User: The target is N-(5'-phosphoribosyl)anthranilate isomerase from Clostridium kluyveri: MIKVKICGLKRDEDIKCVNRYKPDYVGFVFSKSKRQVNLEQAKMLIANLDSSIKSVGVFVDEALEYVYNTSKILALDVIQFHGLEDEEYMRHFNEFTIWKALKVRCREDILNLNYKYADGIVLDNKTAGSGKCFDWDIARHIKIKKDLILAGGINEENVETAAYIVNPDIVDVSSGVESQGYKDSSKIKMFIEKVRNIK

The starting nanobody, numbered sequentially along its chain, is: QLQLVESGGGLVQAGGSMRLSCAASRNSQAKAVGWHRQAPGKQRELVAKIRGELIAYADSVKGRFTISRDNTKNTVYLQMNSLKVEDTAVYYCAAVLFKDHQEYWGQGTQVTVSS

Modelled complex:
């Protein structure tokens, strides 16, 4: 059964929504973006998060101590590195569950997925925030022991096709469940229901 | 495997105080630690939990019980004040580690509050 991640939570309403519809993961973005949260905002949001839902912190090339302290204070279930973080940087977080994001444009970008210090690999398109998908056929035959997370332009309309082609462990959606720049409860509900019916 | 060992239980009169300790078998960085209890004939219930720096208490113990953690000793404490007969239960320590997400449980320690 494919698991669901809803990324970019920022408001109390977002927490109420996910507590009702229960995705497997939710993401908080600590890097600069429209969906950025700081430590104190995330702390309040996570305090109200249903215990069945795993929290993911998304970081982009941040200082080691900042990521470590933030992750410990919030008790993040997953640290997602979405920048140029290498194995030497990631080894300092070996006590945590780590996802490493890759920007995928062509097959060469996914030839080596053997990351010692990553527990999961996130496949994202090279043009972050565009709402466009990368060519999923590039990832069609990936077989790894680690979690495979499919992101980049995912929405209700394309998730079945994406899942069929890539066969990911997790699908990750952000803007695909938003209206007017905010998470849309109806879209979140329908997205989760759509994914739960794949198989 | 992480092992948790509770201590500090026993018999106490109502209105008294007692402190439970839970020692971890190794230097682990638990993301969540807590105390649960199970009274005779009842379901196990959460008493107090620390998740990261966030602390939560069951309504029935709020204001009377205090959970704390000493990371240098890998030990979690439950200070129980103003004890009531209704607090009589087996108290279990539980922890979840960052890496494996598995729940680890102690064997439990009996707390008996006499009138």
């Amino acid at each position: 059964m494919i698991k669901v991640k809803i990324c970019g939570l920022k408001r109390d309403e977002d927490i109420k929504c996910v507590n009702r519809y229960k995705p497997d993961y939710v993401g908080f973005v600590f890097s600069k973006s429209k969906r950025q949260v700081n430590l104190e905002q995330a702390k309040m949001l996570i305090a109200n998060l249903d215990s069945s839902i795993k929290s993911v912190g998304v970081f982009v090339d941040e200082a080691l101590e900042y990521v470590y302290n933030t992750s410990k204070i919030l008790a993040l279930d997953v640290i997602q590195f979405h920048g140029l973080e290498d194995e030497e940087y990631m080894r300092h977080f070996n006590e945590f569950t780590i996802w490493k994001a890759l920007k995928v444009r062509c097959r060469e970008d996914i030839l080596n997925l053997n990351y010692k210090y990553a527990d999961g690999i996130v496949l994202d398109n090279k043009t972050a925030g565009s709402g466009k998908c990368f060519d999923w056929d590039i990832a069609r035959h990936i077989k790894i022991k680690k979690d495979l997370i499919l992101a980049g332009g995912i929405n209700e309309e394309n998730v079945e096709t994406a899942a069929y082609i890539v066969n990911p462990d997790i699908v990750d959606v952000s803007s695909g469940v938003e209206s007017q720049g905010y998470k849309d409860s109806s879209k979140i509900k329908m997205f989760i229901e759509k994914v739960r019916n794949i198989k | 495997q992480l092992q948790l060992v509770e201590s500090g239980g026993g018999l106490v009169q109502a209105g008294g105080s007692m402190r439970l300790s839970c020692a971890a078998s190794r230097n682990s960085q638990a993301k969540a630690v807590g105390w649960h209890r199970q009274a005779p004939g009842k379901q196990r219930e959460l008493v107090a939990k620390i998740r990261g720096e966030l602390i939560a208490y069951a309504d029935s113990v709020k204001g009377r019980f205090t959970i704390s953690r000493d990371n240098t000793k890998n030990t979690v404490y439950l200070q129980m004040n103003s004890l009531k007969v209704e607090d009589t239960a087996v108290y279990y320590c539980a922890a979840v580690l960052f890496k494996d997400h598995q729940e680890y449980w102690g064997q439990g320690t009996q707390v008996t509050v006499s009138s």

Reply: All structures and outcomes here are model predictions, not experimental results.

User: Would I regret ordering the binder mutation Lys31 to Arg?

Reply: Probably; predicted binding gets far worse. Lys31, in CDR1, rests against target Ala75 and forms a salt bridge with target Asp77. Arginine keeps the charge, so its broader tip may fit poorly in this setting, but the design has no reliable pose to confirm that.

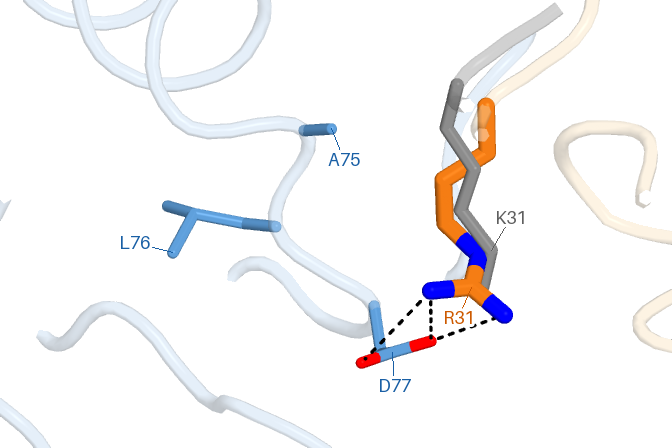
Lys31 to Arg near target Ala75, Leu76 and Asp77, with the old side chain gray, the new one orange and target residues blue. Dashes in these pictures mark polar contacts in a single prediction; a bond that most other predictions lack is treated as absent in the text.

User: Is combining Arg51 to Trp, Gly52 to Asp and Lys99 to Asn favourable?

Reply: No, it is predicted to be strongly unfavourable. Binder Arg51 in CDR2 and Lys99 in CDR3 pair with target Asp77 and Asp119, respectively. Removing both positive charges while adding an acid could spoil that match, though the new contacts are uncertain.

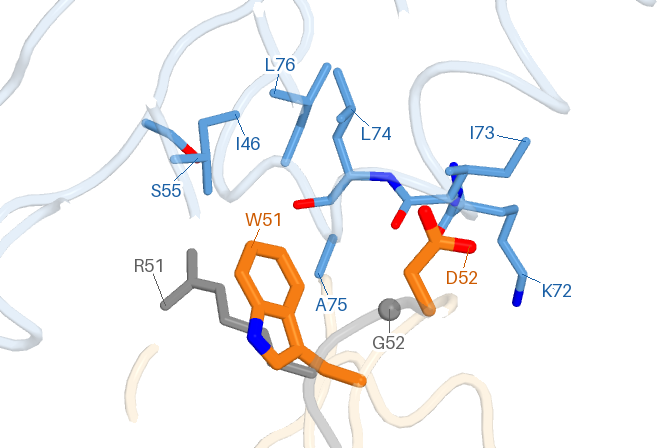
Arg51 to Trp and Gly52 to Asp, overlaid on the earlier pose near target Ile46 and Lys72 through Leu76.

User: Do Arg51 to Val, Val96 to Phe and Asp100 to Glu make the association less stable?

Reply: No, the modelled association becomes more stable, and this is now the running best. Val51 gives up the salt bridge to target Asp77. In CDR3, Phe96 reaches target Ser51 and Ser52, where valine made no lasting contact, while position 100 stays unengaged.

The pose also shifts. Binder Lys31 and Lys49 gain hydrogen bonds to the backbone of target Ser51 and Ala47, respectively, and binder Gln29 lets go of target Lys72 and Glu95. The aromatic ring's reach may help, but no mutation is tested alone.

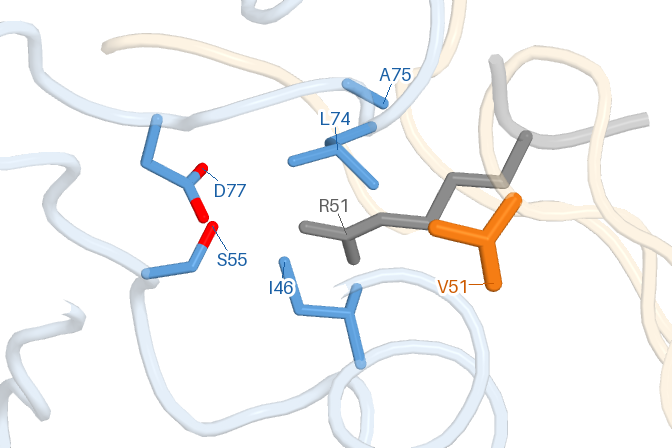
Arg51 to Val near target Ile46, Leu74, Ala75 and Asp77.

User: Does that design bind better with Lys49 to His, Gly52 to Tyr and Lys99 to Arg?

Reply: No, it is predicted to bind far worse. Lys49, in CDR2, hydrogen-bonds to target Ser51 and the backbone of target Ala47 and Leu49, while the other two positions only graze the surface. No dependable pose emerges, but histidine may be too short for those bonds, and tyrosine may crowd the space beside target Ile73.

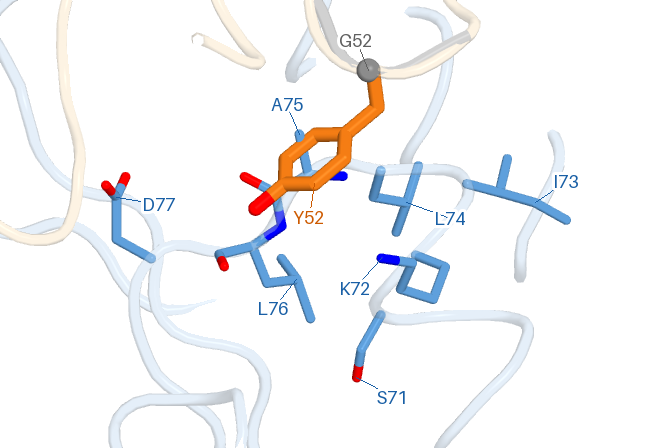
Gly52 to Tyr, overlaid on the earlier pose near target Ser71 through Asp77.

User: Do Val51 to Arg, Leu54 to Val and Phe96 to Asp do anything to binding at all?

Reply: Yes, they weaken predicted binding. Arg51 meets target Ala75 without recovering its salt bridge, and Val54 adds contact with target Ala47. Asp96 loses the ring's contacts with target Ser51 and Ser52. The pose moves, and binder Lys31 and Lys49 lose the backbone bonds they had gained. Those losses apparently outweigh new contacts elsewhere.

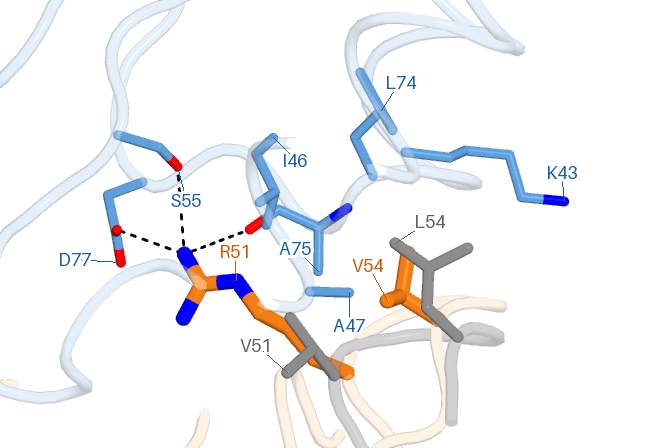
Val51 to Arg and Leu54 to Val near target Lys43, Ile46, Ala47 and Ala75.

User: How's binding affected by Gly52 to Ser, Glu53 to Thr and Leu97 to Gln?

Reply: Very negatively, in the prediction. Binder Gly52 and Glu53 only brush target Ile73, and Leu97 has no stable partner, so the contacts don't explain it. The CDR2 turn may need glycine's flexibility, but there is no trustworthy pose to check.

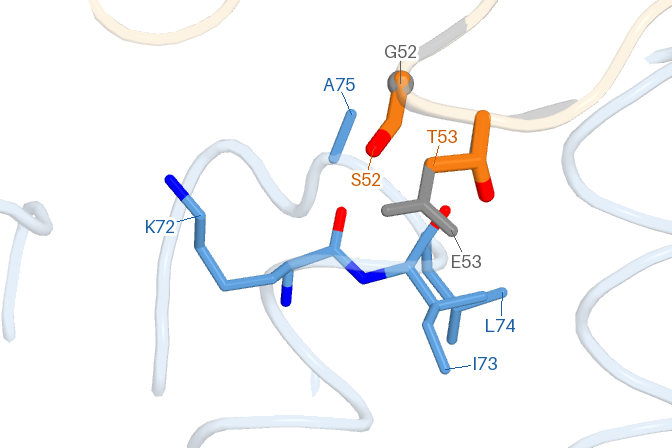
Gly52 to Ser and Glu53 to Thr, overlaid on the earlier pose near target Lys72 through Ala75.

User: Would I regret ordering Leu97 to Phe, Phe98 to Asn and Lys99 to Arg?

Reply: Probably; expected binding falls sharply. Of these CDR3 residues, only Phe98 sits firmly on the target, against Ala75 and Asp77. Small, polar asparagine is unlikely to replace that broad surface, although the design's placement is unresolved and the other mutations may contribute.

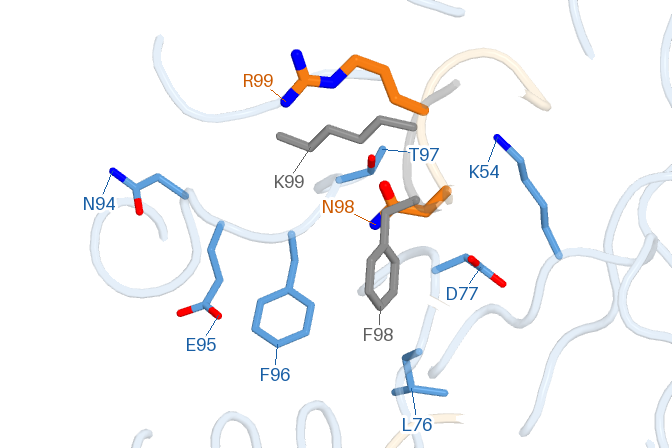
Phe98 to Asn and Lys99 to Arg near target Lys54, Asp77 and Asn94 through Thr97.

User: Are Val51 to Thr, Gly52 to Pro and Phe96 to Ile favourable together?

Reply: No, they are computed to be highly unfavourable. Threonine adds polarity near target Ile46, proline restricts the CDR2 backbone, and isoleucine removes the ring lying on target Ser51 and Ser52. Without a credible pose, any of these could be responsible.

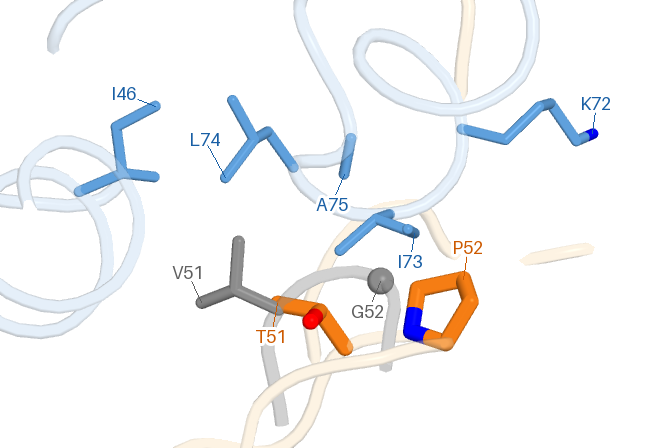
Val51 to Thr and Gly52 to Pro, overlaid on the earlier pose near target Ile46 and Lys72 through Ala75.

User: Does Ala56 to Gly make the association less stable?

Reply: Yes, the predicted association is much less stable. Ala56, in CDR2, sits against Ala47 on a target helix. Glycine removes the methyl group and loosens the backbone, either of which could explain why the binder finds no clear placement.

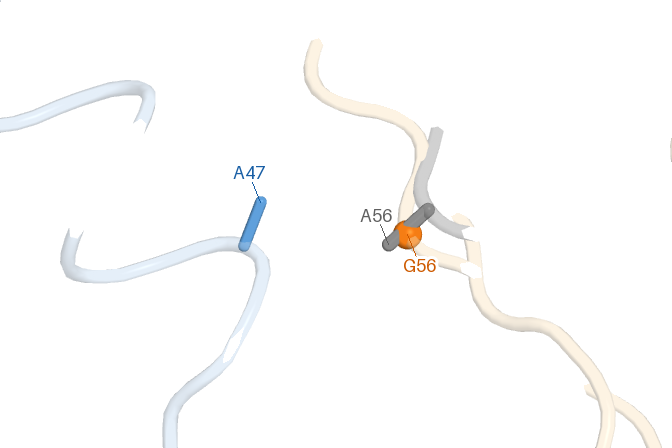
Ala56 to Gly beside target Ala47.

User: Does the binder do better with Leu54 to Val?

Reply: Yes, predicted binding is far better, making this the running best. Leu54 in CDR2 contacts target Lys43, whereas valine contacts both Lys43 and Ala47. Binder Val51 also settles onto target Ile46, and binder Glu53 gains a backbone-to-backbone hydrogen bond with target Ile73. The shorter side chain probably lets the loop sit closer to the helix. Its earlier pairing with Arg51 and Asp96 seems to have masked this benefit.

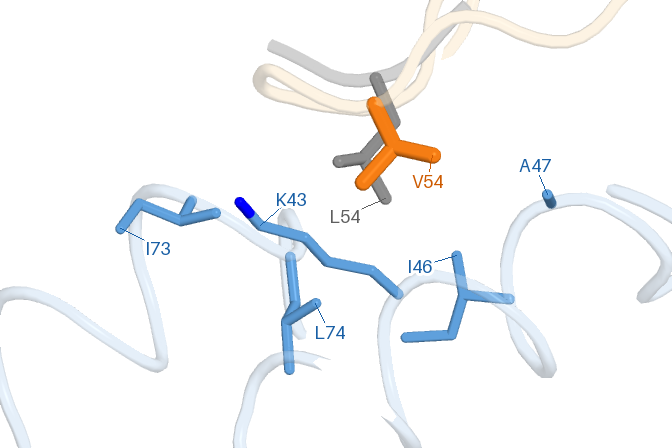
Leu54 to Val near target Lys43, Ile46, Ala47 and Ile73.

User: Do Lys31 to Arg, Ala32 to Val and Lys99 to Asn change binding at all?

Reply: Yes, they greatly weaken modelled binding. Binder Lys31 now bonds to the backbone of target Ser51 and Ile53 and pairs with target Asp77. Binder Ala32 skims target Ser51, and Lys99 has no steady partner. Enlarging two adjacent CDR1 residues may crowd this patch, though the resulting pose is uncertain.

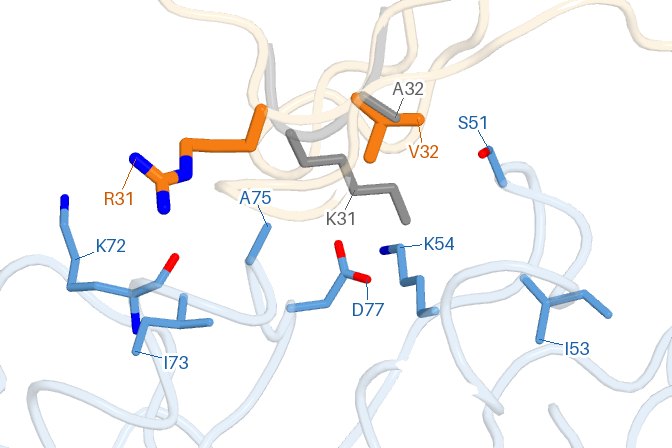
Lys31 to Arg and Ala32 to Val, overlaid on the earlier pose near target Ser51, Ile53 and Asp77.

User: How's binding affected by Ala32 to Val, Lys99 to Asn and His101 to Asp?

Reply: Negatively, by a large predicted margin. Val32 presses on target Ser51 and Asn99 hydrogen-bonds to target Thr97, but binder Lys31 loses its bond to the Ser51 backbone. Asp101 hardly reaches target Lys54, on which histidine rested. Valine's extra bulk may disturb its neighbour at 31, though that effect isn't isolated.

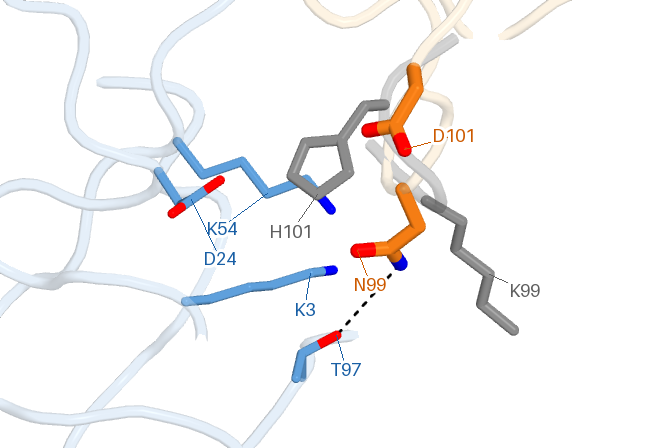
His101 to Asp and Lys99 to Asn near target Lys3, Asp24, Lys54 and Thr97.

User: Would I regret ordering Gln29 to Gly, Lys31 to Arg and Ala32 to Val?

Reply: Probably; computed binding gets far worse. Binder Gln29 has no persistent contact to lose, while Lys31 holds target Ser51, Ile53 and Asp77. The new contacts can't be assigned, but Val32 recurs in another poor design, which suggests limited room there.

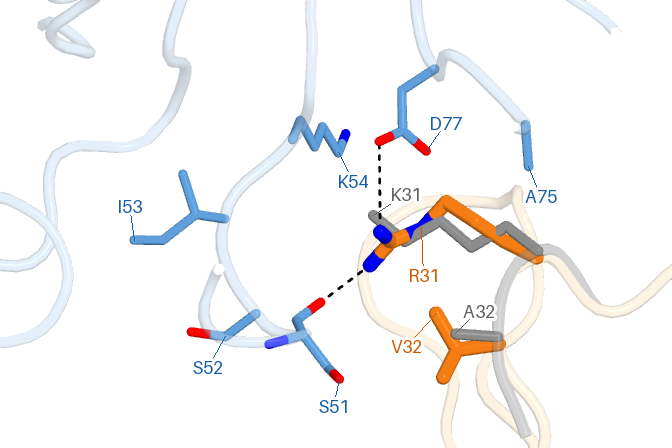
Lys31 to Arg and Ala32 to Val near target Ser51 through Lys54, Ala75 and Asp77.

User: Is combining Ala30 to Ile, Lys31 to Arg and His101 to Asp favourable?

Reply: Yes, it is predicted to be strongly favourable and becomes the running best. Where histidine simply leaned on target Lys54, Asp101 forms salt bridges with target Lys3 and Lys54. Arg31 keeps the bridge to target Asp77 and the bond to the target Ser51 backbone, but drops the one to Ile53. Position 30 has no steady contact before or after.

The new charge pairs are a plausible cause. However, Arg31 and Asp101 each also appear in much poorer designs, so any benefit seems to depend on the surrounding residues.

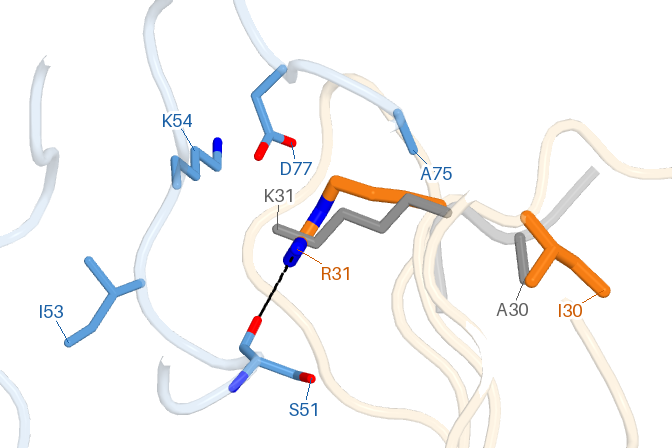
Lys31 to Arg and Ala30 to Ile, with target Ser51, Ile53, Lys54 and Asp77.

User: Do Arg31 to Ser, Ala32 to Leu and Glu53 to Tyr make the association less stable?

Reply: Yes, far less stable in the prediction. Serine cannot keep the salt bridge to target Asp77, leucine adds bulk beside target Ser51, and tyrosine may upset the backbone pairing with target Ile73. No convincing pose separates these possibilities.

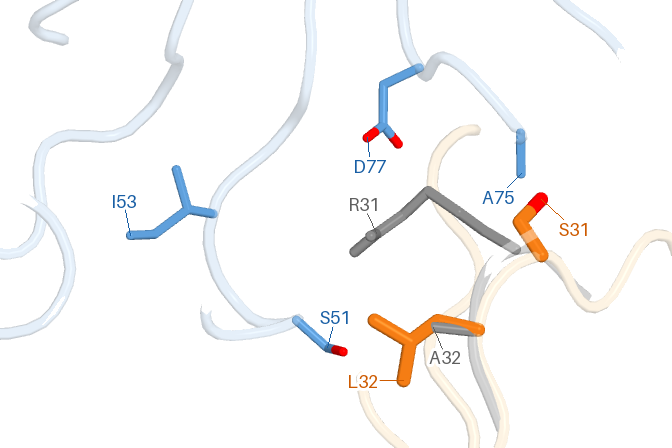
Arg31 to Ser and Ala32 to Leu, overlaid on the earlier pose near target Ser51, Ile53, Ala75 and Asp77.

User: Is binding better with Arg31 to Ser, Glu53 to Tyr and Ala56 to Leu?

Reply: No, it is expected to be far worse. Binder Ala32 is intact this time, but the charge facing target Asp77 is again removed and Glu53 again replaced. Leucine may also overfill alanine's place against target Ala47. The pose is too uncertain to assign blame.

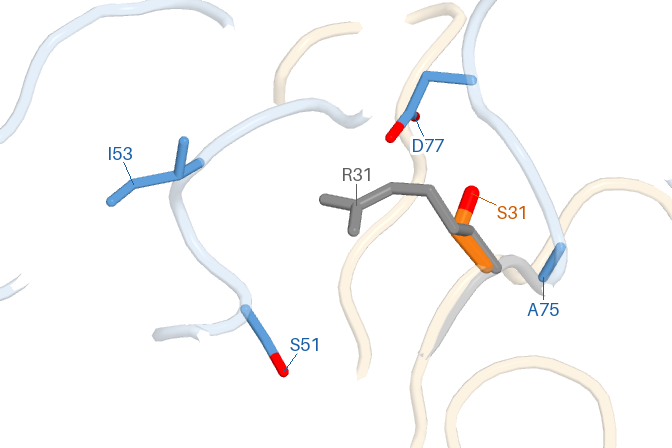
Arg31 to Ser, overlaid on the earlier pose near target Ser51, Ile53, Ala75 and Asp77.

User: Which design is best overall?

Reply: The one carrying Ala30 to Ile, Lys31 to Arg, Arg51 to Val, Leu54 to Val, Val96 to Phe, Asp100 to Glu and His101 to Asp. It has a confidently modelled interface and is predicted to bind far better than the start.

Its sequence is: QLQLVESGGGLVQAGGSMRLSCAASRNSQIRAVGWHRQAPGKQRELVAKIVGEVIAYADSVKGRFTISRDNTKNTVYLQMNSLKVEDTAVYYCAAFLFKEDQEYWGQGTQVTVSS

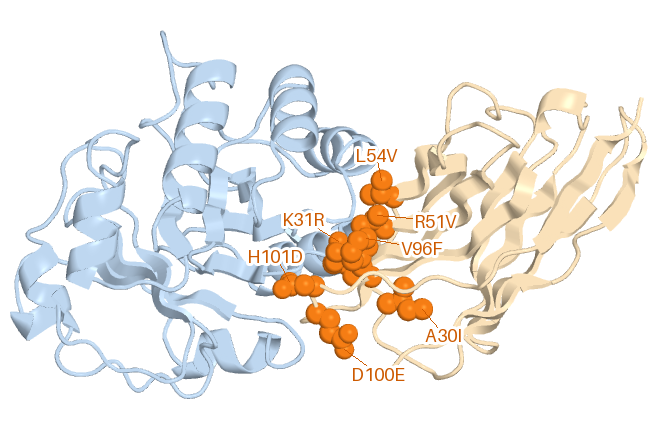
The whole final complex, with the target pale blue, the binder pale orange and side chains that differ from the start as orange spheres.

User: What does this target want from a binder?

Reply: The predictions favour compact nonpolar side chains, binder Val51, Val54 and Ala56, against the target helix bearing Lys43, Ile46 and Ala47. Single mutations support Val54 and Ala56 most directly. Nearby, binder Lys49 and Glu53 hydrogen-bond to the target backbone. In CDR3, aromatic Phe96 covers target Ser51 and Ser52, and Phe98 covers target Ala75 and Asp77.

They also favour matched charges: a positive residue at binder position 31 for target Asp77 and, alongside Ile30 and Arg31, an acid at 101 for target Lys3 and Lys54.

They argue against trimming binder Ala56 to glycine. On the less direct evidence of combined mutations, they also disfavour replacing Gly52, enlarging Ala32, removing the charge at 31 or losing either CDR3 ring.